The target is a Streptomyces killer toxin-like beta/gamma crystallin domain-containing protein from Actinomycetes.

Target sequence: MKRTVKRSVLSALTTLGAAISLTLVTSPQAHAIDMVECGPSDFLTVNWHIEYGGSWSTEKSCFANAGEFDMDVMGTEWLDSISTGNNRVQWWGDGRWQPDTPIGKNTVYTFPNHPGGVALDWIRIL

Starting nanobody, numbered sequentially rather than by an antibody scheme: QWQLVESGGGLVQAGGSLRLSCTASGFTIRFYYMGWYRQTAGNEREWVAMISPEGRTVYADSVKGRFTISRDNAKNTVYLQMNSLKPEDTAVYYCATRSFSSSRRGTYWGQGTPVTVSS

Predicted starting complex, target first:
Amino acid sequence: MKRTVKRSVLSALTTLGAAISLTLVTSPQAHAIDMVECGPSDFLTVNWHIEYGGSWSTEKSCFANAGEFDMDVMGTEWLDSISTGNNRVQWWGDGRWQPDTPIGKNTVYTFPNHPGGVALDWIRIL
Amino acid sequence: QWQLVESGGGLVQAGGSLRLSCTASGFTIRFYYMGWYRQTAGNEREWVAMISPEGRTVYADSVKGRFTISRDNAKNTVYLQMNSLKPEDTAVYYCATRSFSSSRRGTYWGQGTPVTVSS
Repeated sequence: MKRTVKRSVLSALTTLGAAISLTLVTSPQAHAIDMVECGPSDFLTVNWHIEYGGSWSTEKSCFANAGEFDMDVMGTEWLDSISTGNNRVQWWGDGRWQPDTPIGKNTVYTFPNHPGGVALDWIRIL
Repeated sequence: QWQLVESGGGLVQAGGSLRLSCTASGFTIRFYYMGWYRQTAGNEREWVAMISPEGRTVYADSVKGRFTISRDNAKNTVYLQMNSLKPEDTAVYYCATRSFSSSRRGTYWGQGTPVTVSS
């Protein structure tokens, strides 16, 4: 089950002269992709690293909800691996969304031929 | 509305110390990469330090071993402890972050806090 923050939508009352319980009709509101606390295995987990002027920091970030997330933190950003959890995933690097067929759910995607990672600008949950 | 407010700058003798603070409002810093930058007149802002949401830190070579960035998520505040200050550390210091919210995406800067290190 995907963790989703919902906003409730109040149901409309009918005017047919009967006492009608107001049923809270929650319309799911699409939430933008956002960072979340790591831990639950259904979240997208991104292992990445950031270079700042000759130094670097190894990072792990977790995400929920569909959308595109800007990974620019004012350094040079490199993708090291993806664990998709309950998500279909692409990344933008080297001027394109990739892979062409999104990485499927419950997949650990790695880059054995790129030990320094691949260029990372955006992450996407479909 | 997102806001960053720096404080703690001032005049200090070389070899002295200052602690800068950056308090955020309109968002919680928990998931945000927070940085310190500095600027002298007529120059571009120079990166000084960064702290990740999980507390990992990196520093510019010119300040390693003298400056320490830290965060206090409960106070929504990032700090820069500056020790062994040198005249070349004289600058206006800014904290910054990037918003990745679709409605507010972009870089956010505080107003800056001036630091003067006299010889």

All structures and outcomes here are computed predictions about the binding interface, not measurements.

The first variant is Y33→F, in the binder's CDR1. Y33 rests against the target's W48, I50, E59 and V73 and hydrogen-bonds to E59. The short version for Y33→F: binding is predicted to be much worse than for the starting design, which remains our reference. The model cannot place this variant reliably. Phenylalanine lacks only the hydroxyl, which suggests that the bond to E59 matters greatly.

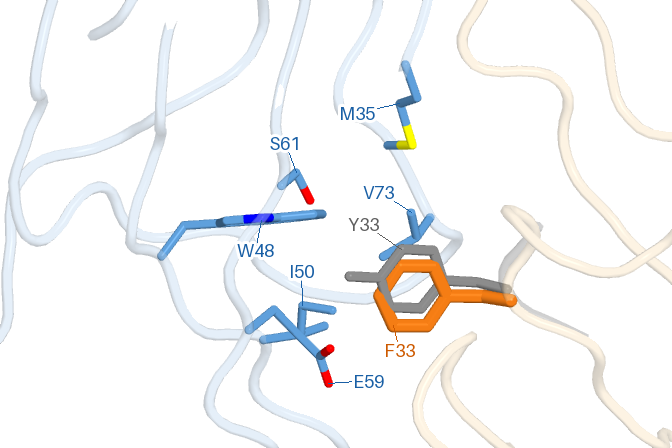
Y33→F near target W48, I50, E59 and V73, with the old side chain gray, the new one orange and target residues blue. Dashes in these pictures mark polar contacts in a single prediction; the text goes by what most predictions agree on, which may be fewer bonds.

Y33→H replaces the same tyrosine with a smaller, polar ring. Per the model, this probably lowers affinity sharply. Again no dependable pose emerges. Histidine can form hydrogen bonds, but may be too short to reach the target's E59 as tyrosine does.

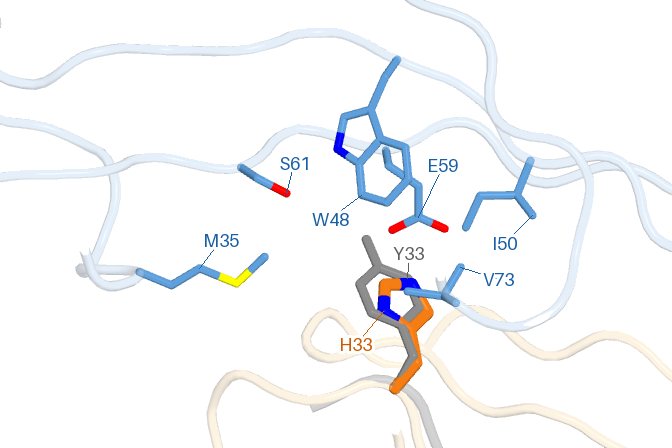
Y33→H among target W48, I50, E59 and V73.

R105→Q changes a CDR3 arginine that lies against the target's D70 and W122 and forms a salt bridge with D70. Predicted binding is up, and this variant becomes the reference. Q105 hydrogen-bonds to D70 and still touches W122, so a positive charge seems dispensable here. The contacts alone do not explain the gain.

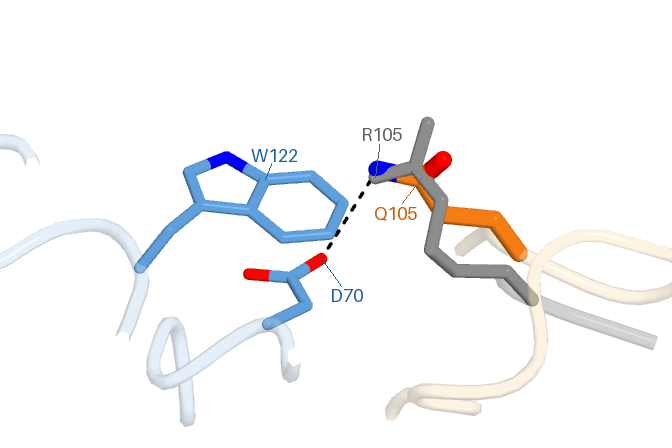
R105→Q beside target D70 and W122.

R98→L alters another CDR3 arginine. R98 forms salt bridges with the target's D70 and D72, hydrogen-bonds to the D72 backbone and leans on M74. With leucine introduced, predicted affinity falls steeply. L98 touches only the target's V73, and the binder shifts: its W47 and M50 meet target M74, while several contacts with target Y52 and S55 disappear. The arginine's polar network probably holds the binder in register.

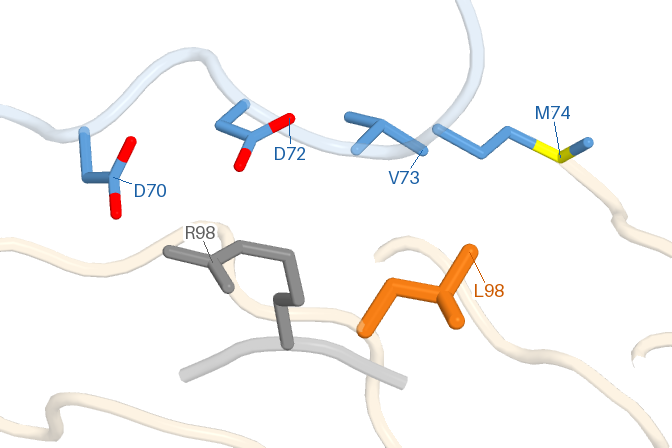
R98→L with target D70, D72, V73 and M74.

Y59→N/F100→K changes two loops together. In CDR2, the backbone of Y59 hydrogen-bonds to the target's S55, and in CDR3, F100 sits against the target's F69. With this pair, affinity is expected to decrease. N59 only grazes S55, and the binder's R56 loses a salt bridge to target E59. K100 keeps the F69 contact and gains a salt bridge to target D34, apparently too little compensation. Neither mutation can be blamed separately.

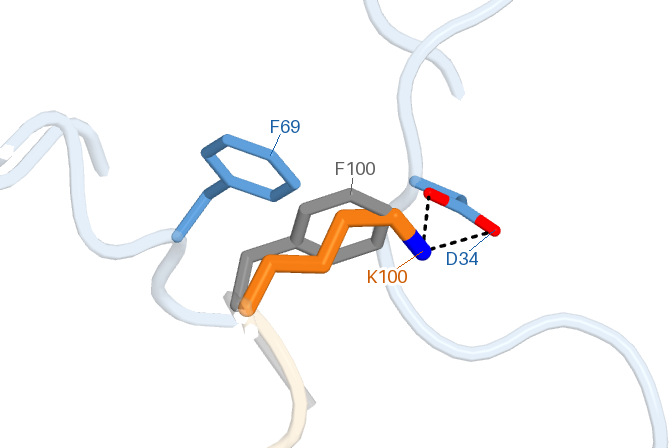
F100→K near target D34 and F69, with the old binder laid onto the new pose.

M50→F swaps a CDR2 methionine that contacts the target's Y52. In short, predicted binding is much worse. No convincing complex emerges, perhaps because a rigid ring cannot fit where a flexible chain does.

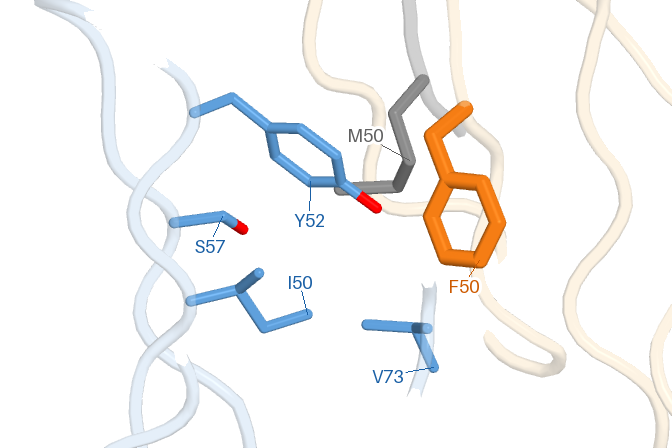
M50→F among target I50, Y52, S57 and V73.

A96→W changes a CDR3 alanine that touches the target's M74. According to the model, it probably lowers affinity greatly. The variant has no trustworthy pose. The binder's Y37, T107 and W109 also gather around M74, so tryptophan plausibly fills the space that this methionine needs.

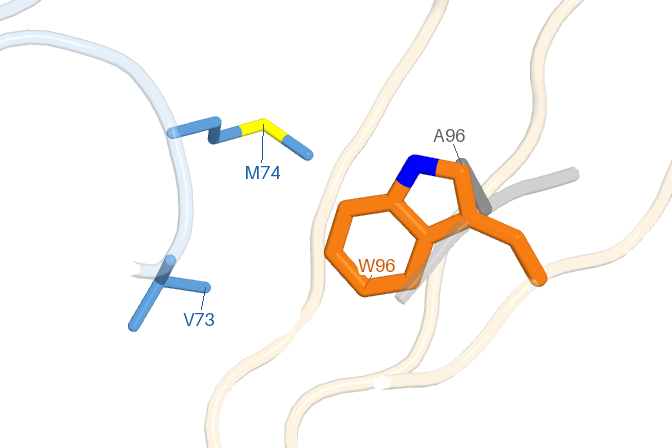
A96→W next to target V73 and M74.

V58→M lengthens a CDR2 side chain that lies across the target's Y52, S55, W56 and S57. Computed binding is down against the reference. Methionine touches the same residues, so the contacts do not explain the loss. A compact, branched valine may simply cost less to hold still.

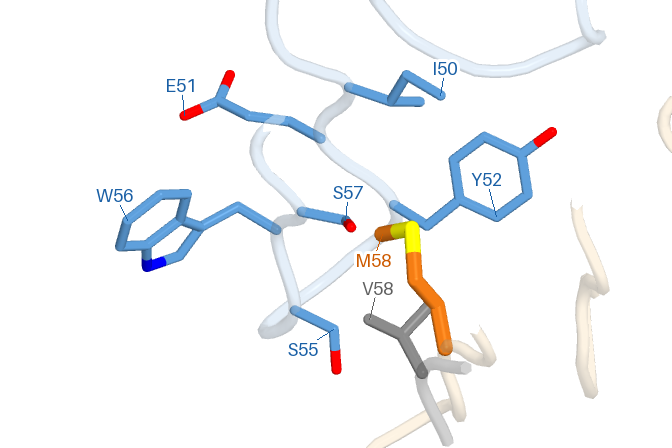
V58→M against target Y52, S55, W56 and S57.

F100→L exchanges the ring resting on the target's F69 for an aliphatic side chain. With this mutation, expected affinity falls. L100 still meets F69, but the binder's Q105 loses contact with target W122. The broader aromatic ring may help position the rest of CDR3.

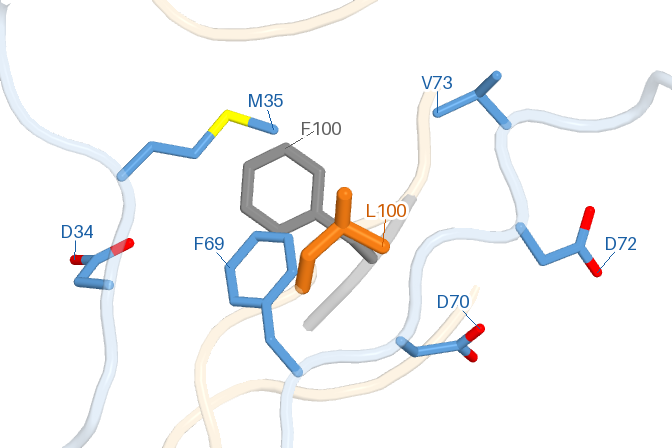
F100→L near target D34, M35, F69 and D70.

M50→K puts a charge on the residue that meets the target's Y52. In this case, affinity is predicted to decrease a great deal. The model finds no reliable placement. Lysine is flexible like methionine, but burying its charge is costly. Together with M50→F, this suggests a site that needs both pliability and nonpolar character.

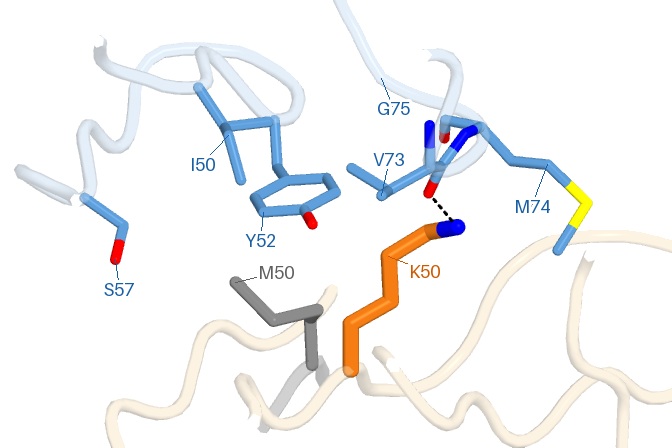
M50→K among target I50, Y52, V73 and M74.

R98→V puts a short, branched side chain in place of the arginine that pairs with the target's D70 and D72. The short version: predicted binding is far weaker. There is no credible pose to inspect. Like leucine, valine offers the two aspartates neither charge nor hydrogen bonds, which is the probable cause.

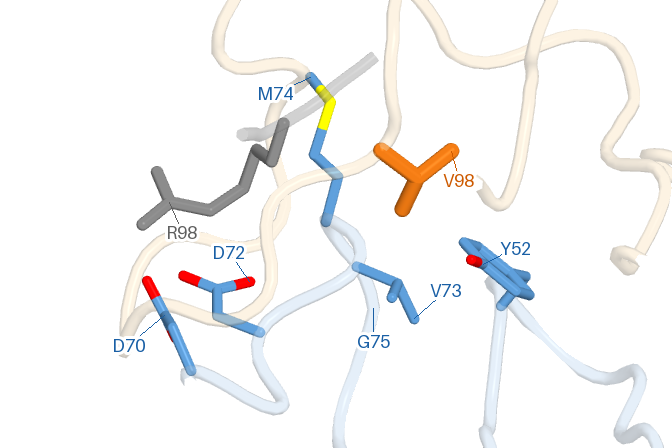
R98→V near target D70, D72 and M74, with the variant laid onto the earlier design's pose.

Q105→N removes one methylene from the glutamine that bonds to the target's D70 and touches W122. Per the model, this probably lowers affinity severely. N105 makes no lasting contact with the target. Since the amide is unchanged, and the longer arginine also engages both residues, reach appears to be what is missing.

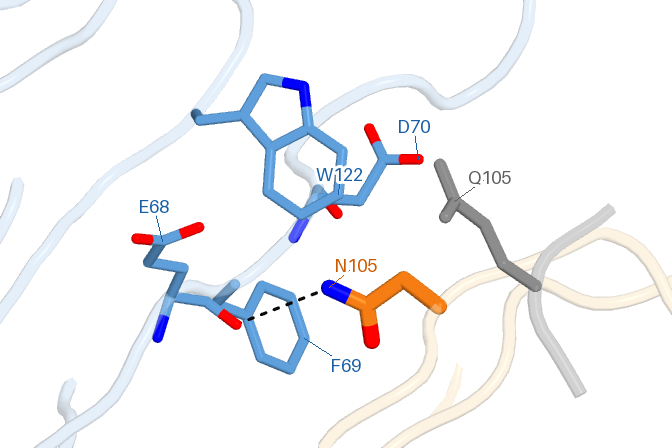
Q105→N with target E68, F69, D70 and W122.

S99→A removes the hydroxyl from a CDR3 serine that only brushes the target's D70. Predicted binding is far down against the reference. A99 has no consistent target contact, and the pose moves: the binder's A96 leaves target M74, and its Q105 loses the hydrogen bond to D70. Position 99 probably acts through the shape of the loop.

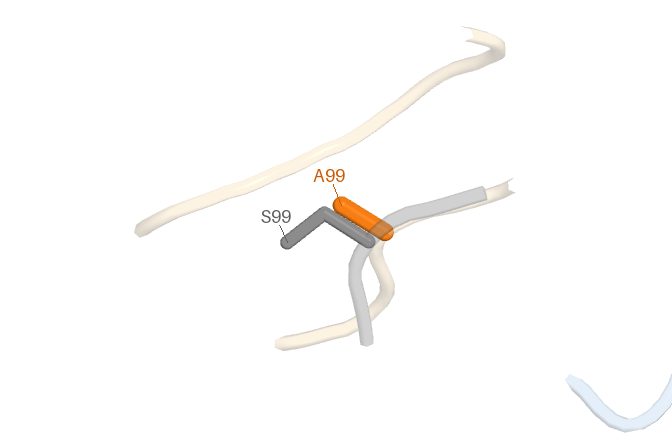
S99→A, with the old binder laid onto the new pose and no target residue close enough to draw.

S99→G/Q105→R removes that serine's side chain and restores arginine in place of the glutamine contacting the target's D70 and W122. With both introduced, modelled affinity rises, and this variant becomes the reference. G99 still only skims D70, while R105 lies against D70 and W122.

This step alone cannot separate the two mutations. However, the variant differs from the starting design only by S99→G and ranks above it, so glycine appears helpful when position 105 is arginine. Glycine may allow a backbone conformation that serine tolerates, perhaps through its hydroxyl, and that alanine disfavors.

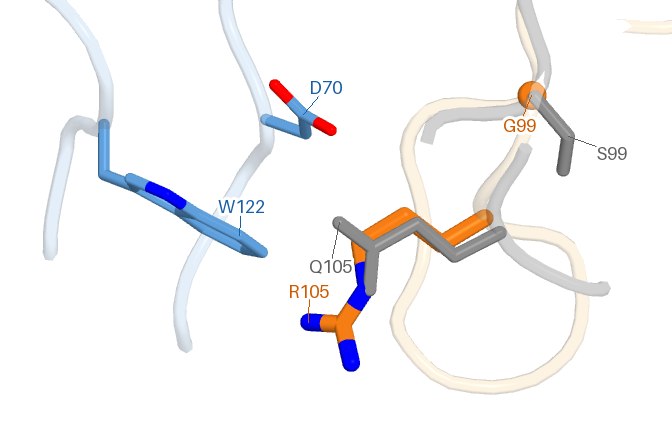
S99→G/Q105→R with target D70 and W122.

Y33→R places a positive charge where tyrosine contacts the target's W48, I50 and V73 and bonds to E59. With this change, affinity is expected to decrease steeply. The model settles on no clear pose. Arginine could in principle pair with E59, but it is probably a poor substitute for the ring against the nonpolar residues.

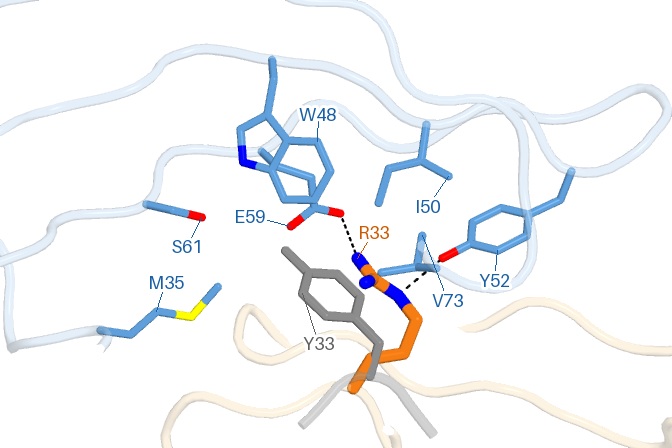
Y33→R among target W48, I50, E59 and V73.

R98→H replaces the arginine that, in the current reference, bridges the target's D70 and D72 and touches V73 and M74. In brief, computed binding is much worse. H98 retains only V73, and the binder repositions. Its S101 meets target I33 and its S102 makes a backbone hydrogen bond with target E68, while its R56 and V58 lose their packing against target T58 and S55, respectively. Shorter and mostly neutral, histidine presumably cannot hold both aspartates.

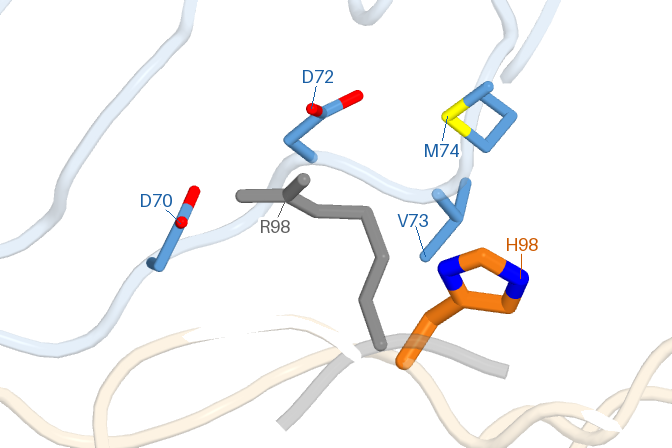
R98→H with target D70, D72, V73 and M74.

F31→K changes a CDR1 phenylalanine that lies along the target's M35, V36 and E37. Per the model, it probably boosts affinity, and the mutation is carried forward. K31 forms a salt bridge with target D34 and hydrogen-bonds to the backbone of M35. The binder's R30 loses its salt bridge to target E37, and the binder's E54 trades one like-charged neighbor, E37, for another, target E59. Lysine's polar contacts seem to suit this acidic stretch better than a ring does.

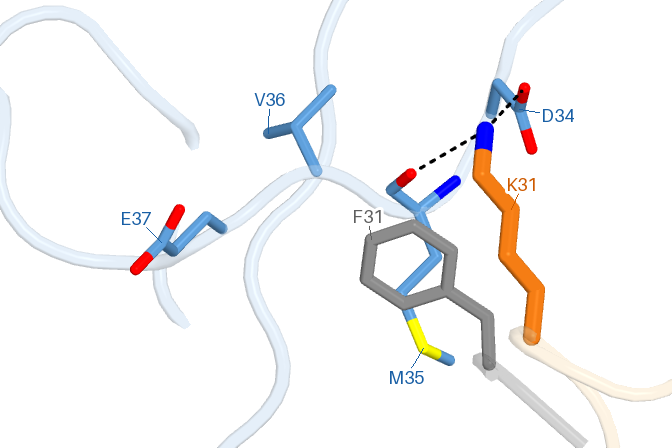
F31→K beside target D34, M35, V36 and E37.

The best design of the series carries F31→K/S99→G, with position 105 back at its original arginine, and is predicted to bind far better than the start.

Final sequence: QWQLVESGGGLVQAGGSLRLSCTASGFTIRKYYMGWYRQTAGNEREWVAMISPEGRTVYADSVKGRFTISRDNAKNTVYLQMNSLKPEDTAVYYCATRGFSSSRRGTYWGQGTPVTVSS

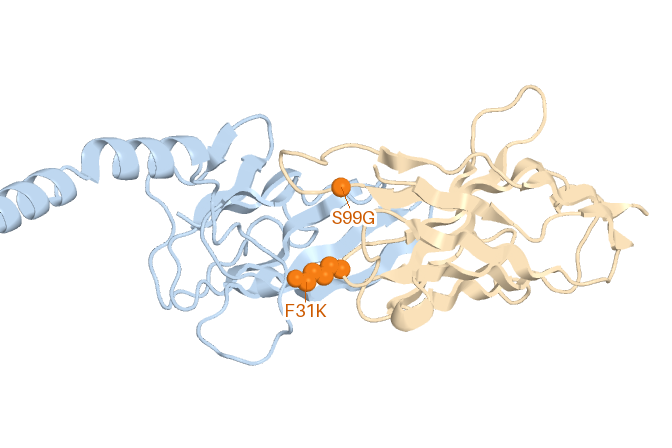
The whole final complex, with the target pale blue, the binder pale orange and the changes F31→K/S99→G as orange spheres.

The predictions favor a binder anchored by Y33 and R98. Tyrosine supplies both a ring for the target's W48, I50 and V73 and a hydroxyl for its E59, while arginine spans the target's D70 and D72. Every replacement tried at either position is predicted to weaken binding greatly. Around these anchors, the model prefers a small alanine at 96 facing target M74, a flexible, nonpolar methionine at 50 facing target Y52, a compact valine at 58 and an aromatic ring at 100 facing target F69.

The predictions also favor lysine at 31 to meet target D34, glycine at 99 alongside R105, and enough length at 105, from arginine or glutamine, to reach target D70 and W122. They argue against bulk at 96, a ring or a positive charge at 50, alanine at 99 and a shortened side chain at 105.